Designing a minibinder for a gene transfer agent protein

How can a small helical protein cover a patch of leucine, methionine and phenylalanine while accommodating the acidic side chains beside it? Nonpolar groups gain from burial, whereas charged groups need water or a partner. That is the problem at this site on a gene transfer agent family protein from Rhodobacterales.

The target sequence is: MVNPYRGEAELVIGGVAYVMRLPLGVLAELEAEMKADSLMDMVQRFEAGGFSARDLISLLKAGLRGGGNEVTLDVDGGPIVAAQAAAKLLAVTFAVPE

The starting binder, 74 residues long, is: SEKRRLMRRVKRFFREFRRKAEKKFSEEEVEEMMRELERRLEELLKEEDDTDIIFKILFRQGFDIIREQKEKNQ

Folding the sequences together gives this model.
């Protein structure tokens, strides 16, 4: 169903799996929403584990929009599952190096 | 229009990359890193048609370039 090779990741809300994507237009919107200095800053904070719950929510909302979804973000499994989904989304979007 | 959006995003990325690199590296090192980014962009433009793919690869290569420069300085 999801294809990581095409930058797709999954998020389960209310027992339903939704496809997330971060195309360039959505990335531009996300950068503005996060008040981050840059996408580099956002990705680096993720690698260091220093991003906030607010940043996590912004990323997942952007991913849901980029995947063409209209759903309220309410992650089954709570903050840990949300963080795992965000990590996967960034990994498939950028193939973020170690 | 897709290409124009790509180039706007690339210019923003190069600006942010330079700003971050200047905090950690000399001006000569930063200029070499910027030339490398430009070379990689030119190669991607010849080999890829999908603007999302081009940007995503270039963005990742920016992290690679920083890591390589840090290794040279150690």
């Amino acid at each position: 169903m999801v294809n990581p090779y095409r930058g797709e990741a999954e998020l389960v809300i209310g027992g339903v799996a939704y496809v997330m994507r971060l195309p360039l237009g959505v990335l531009a919107e996300l950068e503005a929403e996060m008040k981050a200095d840059s996408l580099m800053d956002m990705v680096q904070r993720f690698e260091a584990g220093g991003f906030s719950a607010r940043d996590l929510i912004s990323l997942l909302k952007a991913g849901l929009r980029g995947g063409g979804n209209e759903v309220t973000l309410d992650v089954d499994g709570g903050p840990i599952v949300a963080a795992q989904a965000a990590a996967k989304l960034l990994a498939v979007t950028f193939a973020v190096p170690e | 229009s897709e290409k124009r959006r790509l180039m706007r995003r690339v210019k923003r990325f190069f600006r942010e990359f330079r700003r971050k690199a200047e905090k950690k590296f000399s001006e000569e090192e930063v200029e070499e890193m910027m030339r490398e980014l430009e070379r990689r962009l030119e190669e991607l433009l010849k080999e890829e048609d999908d603007t999302d793919i081009i940007f995503k690869i270039l963005f990742r290569q920016g992290f690679d370039i920083i890591r390589e420069q840090k290794e040279k300085n150690q």

However plausible they look, all structures and binding outcomes here are computed, not measured.

The binder meets the target with its first and third helices. Each design edits the baseline, meaning the best binder so far, and edits carry forward only when their design becomes the baseline.

With F to K at position 13, does the binder become less sticky toward the target? Yes, it is predicted to be less sticky. In the first helix, F13 rests against target M40, while the lysine design has no reliable pose. Putting a charge against methionine probably spoils a nonpolar contact.

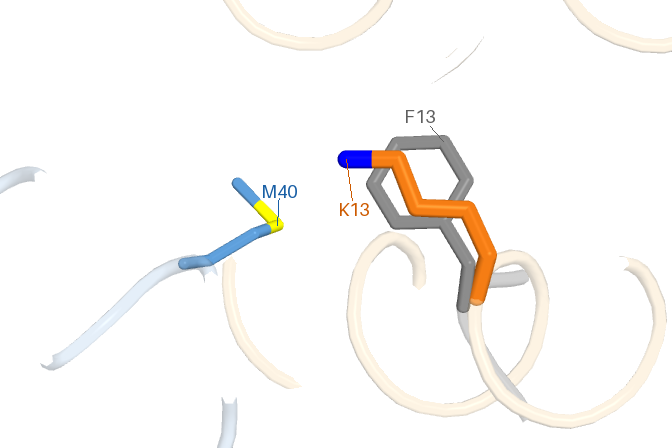
F to K at position 13 is overlaid on the baseline pose, with the old side chain gray, the new one orange and target M40 blue. These views use one predicted model apiece and draw its polar contacts as dashes; only those that persist from model to model count as bonds in the text.

If built, would a design with E to F at position 16 and I to T at position 57 beat the baseline? Probably not; its predicted binding falls short. Binder E16 lies against target S38, and I57, in the third helix, has no steady partner. The new pose is uncertain. A ring may suit the small, polar serine poorly, but either edit could be responsible.

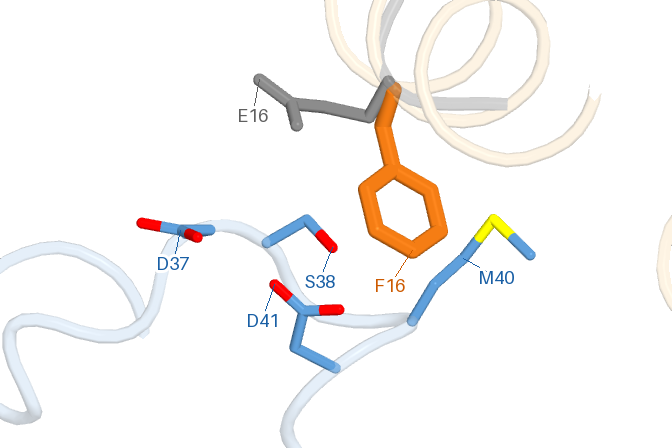
E to F at position 16 is overlaid on the baseline pose near target D37, S38, M40 and D41.

Which way does F to V at position 13 shift affinity? Downward, according to the prediction. The ring that meets target M40 is gone, and the binder cannot be placed with confidence. Valine is nonpolar too, so its short, branched shape may be the problem.

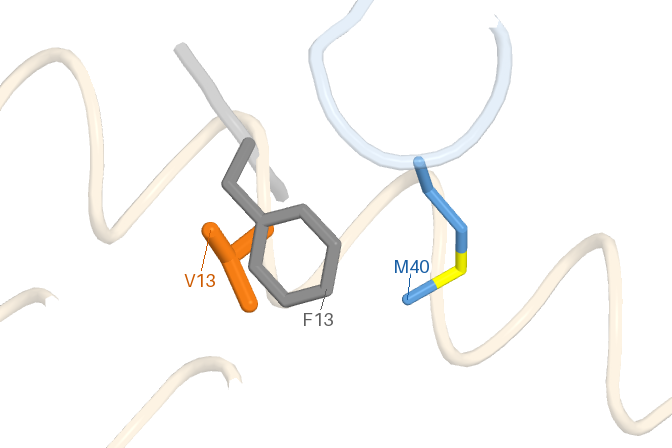
F to V at position 13 appears beside target M40.

Where does K to I at position 20 with Q to E at position 61 belong: stronger binder, weaker binder or no change? Weaker binder, as modelled. Binder K20 leans on target M40 and forms a salt bridge with target D41, while binder Q61 has no regular contact. Isoleucine cannot keep that bridge, a plausible cost, though paired edits and an unsettled pose leave the cause open.

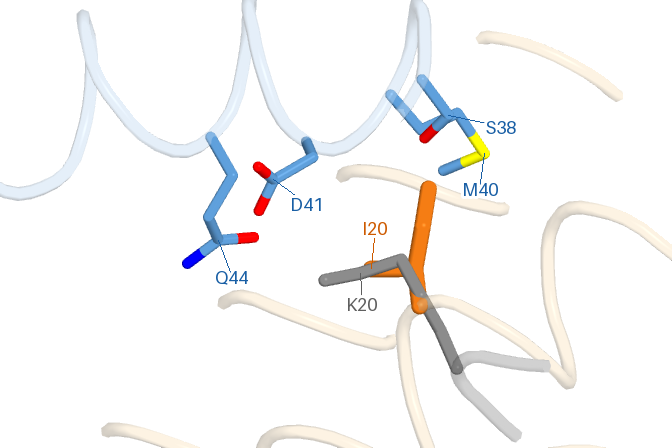
K to I at position 20 is shown with target S38, M40, D41 and Q44.

What happens to binding with R to M at position 67? It is predicted to go down. In the third helix, R67 only grazes target P97, and the methionine design has no dependable pose. So faint a contact does not explain the loss.

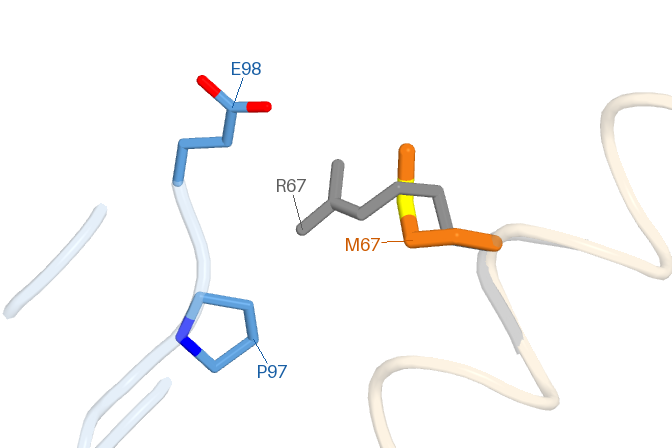
R to M at position 67 is overlaid on the baseline pose near target P97 and E98.

Would R to I at position 60 with F to W at position 63 make a stronger or weaker candidate? Weaker, the prediction suggests. Binder R60 touches target A95, and binder F63 sits against target M40, V43 and Q44. The new contacts are uncertain. Tryptophan may be too bulky, the arginine may be missed, or both.

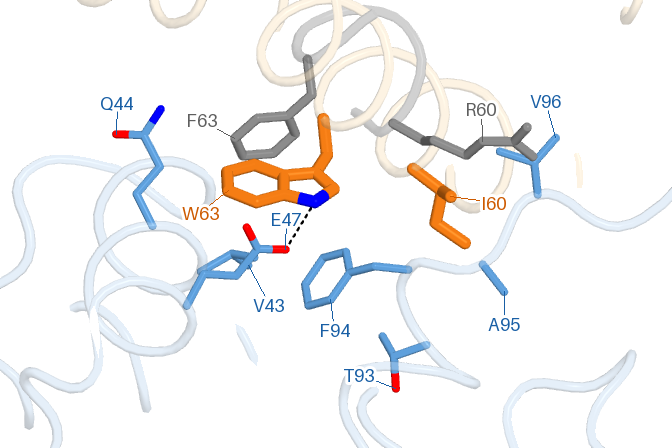
R to I at position 60 and F to W at position 63 appear with target residues including V43, Q44, F94 and A95.

Does E to D at position 16 make the binder less sticky? No, it is predicted to be stickier, and this design becomes the baseline. Aspartate keeps the contact with target S38. Elsewhere, binder K56 gains contact with target L24, and binder R9 loses its salt bridge to target E31. The shorter acid may fit better against the serine's loop.

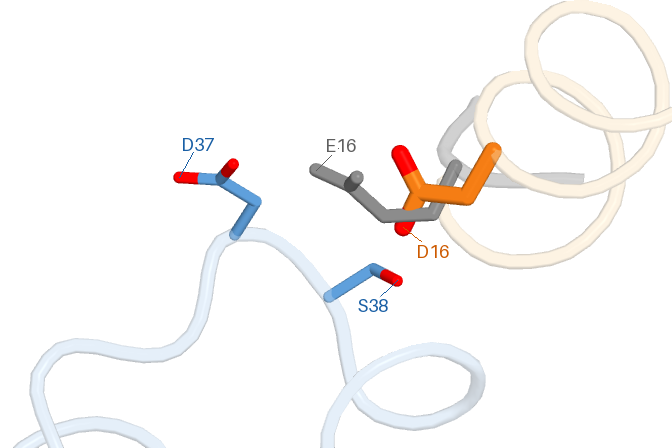
E to D at position 16 is shown beside target D37 and S38.

Would R to K at position 9 with F to Y at position 63 beat the baseline? Probably not; predicted binding falls far short. Binder R9 lies against target L24, and binder F63 against target M40 and Q44. No trustworthy pose remains. Lysine's shorter reach or the cost of burying tyrosine's hydroxyl could contribute.

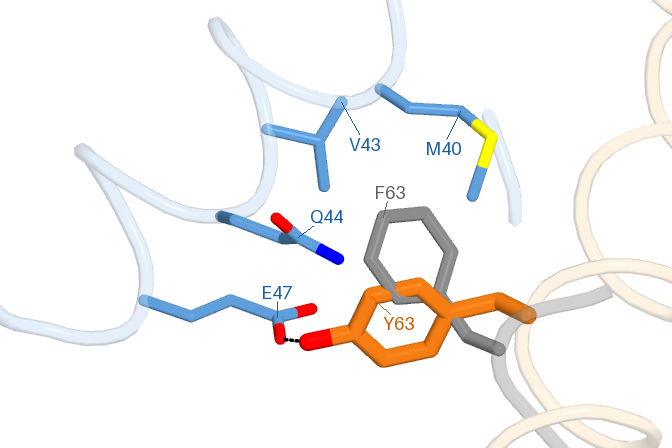
F to Y at position 63 appears with target M40, V43, Q44 and E47.

In which direction do F to Y at position 13 and D to F at position 16 move affinity? Sharply downward, as computed. The original residues touch target M40 and S38, respectively, and their replacements cannot be placed reliably. A hydroxyl near methionine and a large ring near serine may both be mismatches.

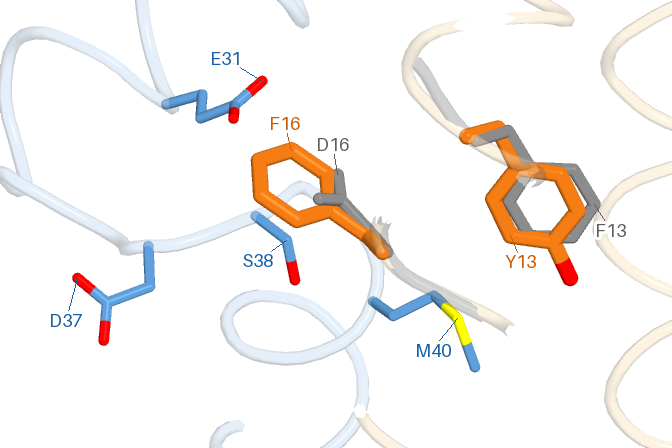
F to Y at position 13 and D to F at position 16 are overlaid on the baseline pose near target E31, D37, S38 and M40.

Does R to N at position 60 count as stronger, weaker or unchanged? Weaker, in predicted binding. In this baseline, binder R60 rests on target F94, whereas the asparagine design has no clear pose. Asparagine may lack the length or charge that suits this spot.

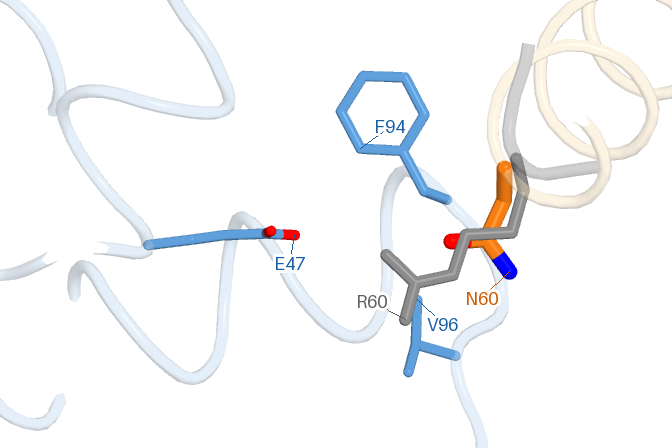
R to N at position 60 is shown with target E47, F94 and V96.

What does K to L at position 56 do to binding? Predicted binding drops steeply. From the third helix, K56 hydrogen-bonds to the backbone of target L22 and lies against target L24, T93 and F94. With leucine, the pose is unresolved. Its side chain cannot donate that hydrogen bond, which probably matters.

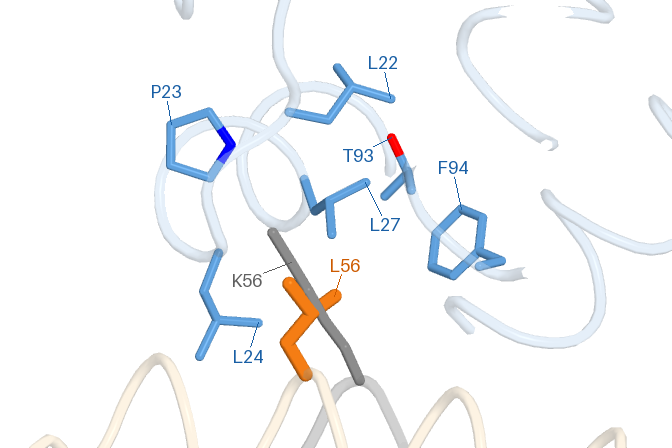
K to L at position 56 appears among target L22, P23, L24, L27, T93 and F94.

Is a design with R to H at position 19 and F to D at position 63 a stronger or weaker candidate? Far weaker, by prediction. Binder R19 has no lasting contact, while binder F63 covers target M40 and Q44. Trading that ring for a charge is the likelier cause, but the edits are not separated and the new pose is doubtful.

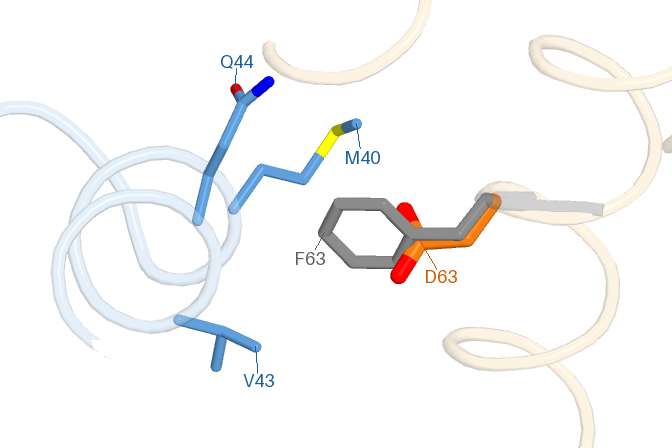
F to D at position 63 is overlaid on the baseline pose near target M40, V43 and Q44.

With I to K at position 57, does the binder lose stickiness? No, it is expected to gain, and the edit joins the baseline. Both side chains touch target V96, so the contacts do not explain the improvement.

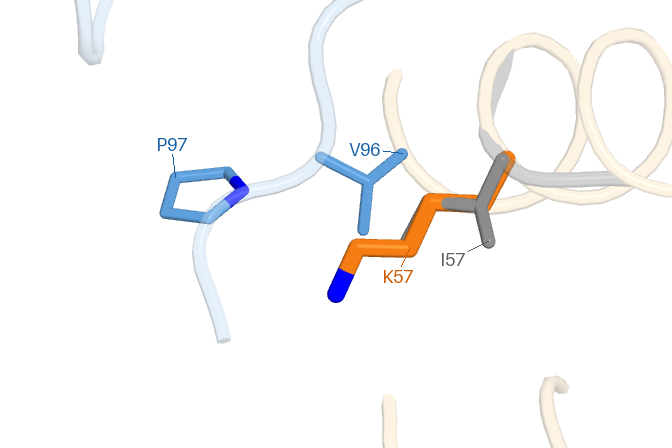
I to K at position 57 is shown beside target V96 and P97.

Would R to M at position 9 with T to P at position 51 outdo the baseline? Most likely, yes: predicted binding improves, and both edits are kept. Where binder R9 touches target L24, M9 reaches target L24, L27 and A28. Position 51 only brushes target L24 either way. Binder R5 gains contact with target L24 and G25, and binder R12 with target E31, while binder K56 leaves target L24. Methionine plausibly suits this nonpolar helix face, though proline may also contribute.

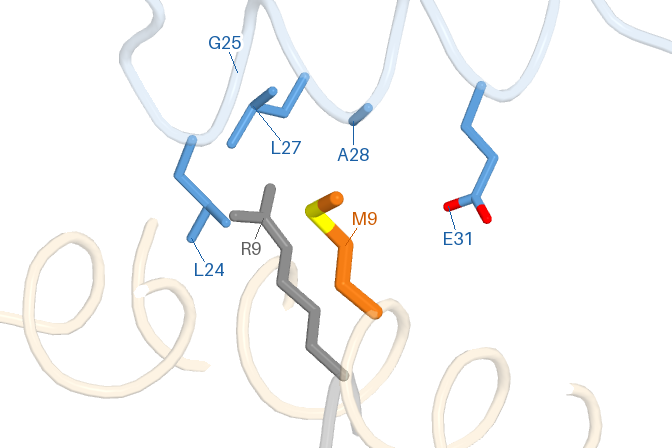
R to M at position 9 appears with target L24, G25, L27, A28 and E31.

Which way does F to Y at position 55 shift affinity? Upward, as predicted, giving a new baseline. This third-helix ring keeps target L24 and L27 but loses target L39. Binder R60 gains contact with target F94, binder K20 and F63 leave target Q44, and binder R12 loses its salt bridge to target E31. No hydrogen bond appears for the hydroxyl, and these shifts offer no clear explanation.

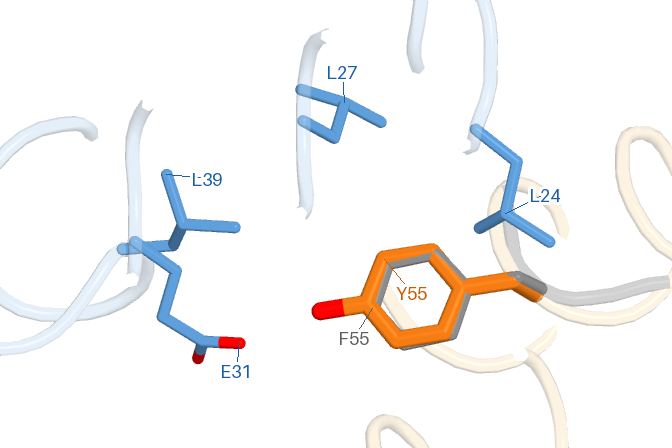
F to Y at position 55 is shown with target L24, L27, E31 and L39.

Is F to L at position 13 with E to Y at position 48 stronger, weaker or unchanged? Stronger, as modelled, and both edits enter the baseline. Leucine retains the contact with target M40. Position 48, in a binder loop, goes from no steady contact to skimming target E98. Binder R60 gains a salt bridge with target E47, and binder F63 regains target Q44. Leucine may supply nonpolar reach that valine lacks, but neither edit can be credited alone.

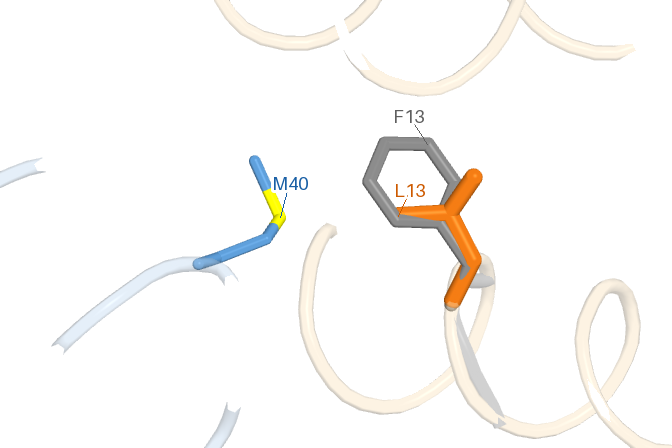
F to L at position 13 appears beside target M40.

What happens to binding with D to E at position 52? It is predicted to stay about the same, so the baseline keeps D52. Both acids touch target L24 and hydrogen-bond to its backbone. Glutamate adds contact with target P23 and a salt bridge with target R21, but binder K56 now sits near that same positive arginine, possibly cancelling the gain.

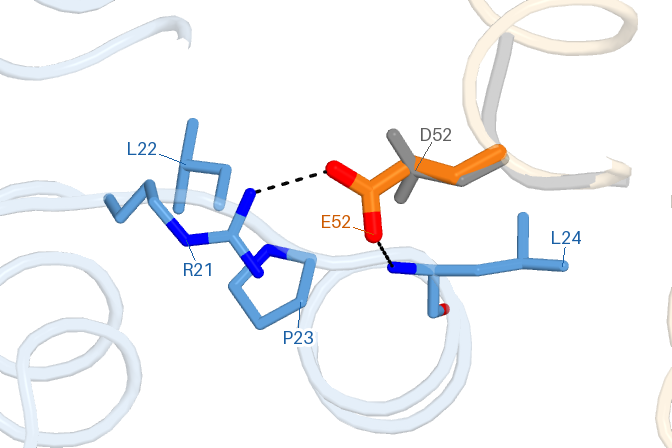
D to E at position 52 is shown with target R21, L22, P23 and L24.

Would R to L at position 12 make a stronger or weaker candidate? Neither; predicted binding is roughly equivalent, and R12 stays. In this baseline, arginine again forms a salt bridge with target E31, which leucine scarcely reaches. Binder M9 picks up contact with that glutamate, perhaps compensating, or the bridge may simply be worth little.

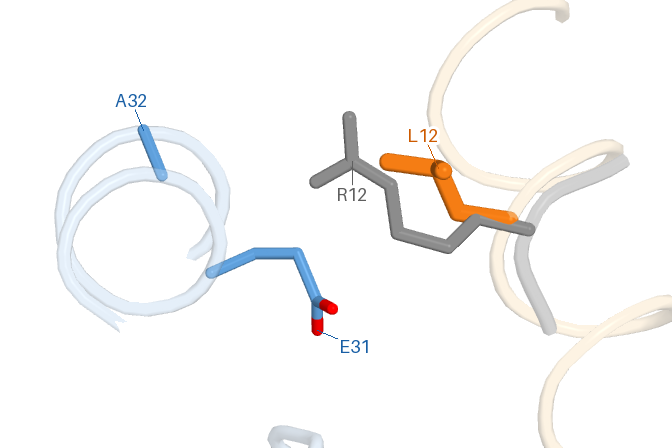
R to L at position 12 appears beside target E31 and A32.

The best design overall carries M9, L13, D16, Y48, P51, Y55 and K57. It is predicted to bind far better than the start, with a confidently modelled interface.

Its sequence is: SEKRRLMRMVKRLFRDFRRKAEKKFSEEEVEEMMRELERRLEELLKEYDDPDIIYKKLFRQGFDIIREQKEKNQ

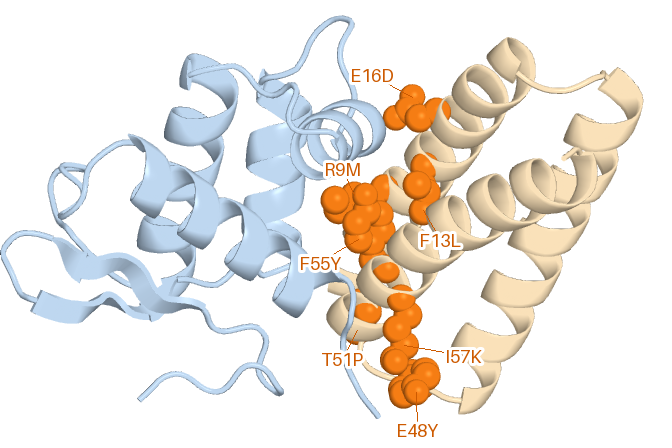
The whole final complex shows the target in pale blue and the binder in pale orange, with side chains that differ from the start as orange spheres.

The predictions favor nonpolar cover for two target patches. Binder L13, F17, F59 and F63 gather around target M40, while binder M9 and the ring of Y55 cover target L24 and L27. Support for positions 17 and 59 comes from contacts alone. Around this core, they favor a short acid at binder position 16, an acid of either length at 52 and lysine at 56 for backbone hydrogen bonds, and long positive side chains at 20 and 60 facing target D41 and E47.

They disfavor lysine or valine at binder position 13, asparagine at 60, methionine at 67 and especially leucine at 56. Replacing binder F63 or putting phenylalanine at 16 also looks risky, although that evidence comes only from paired edits.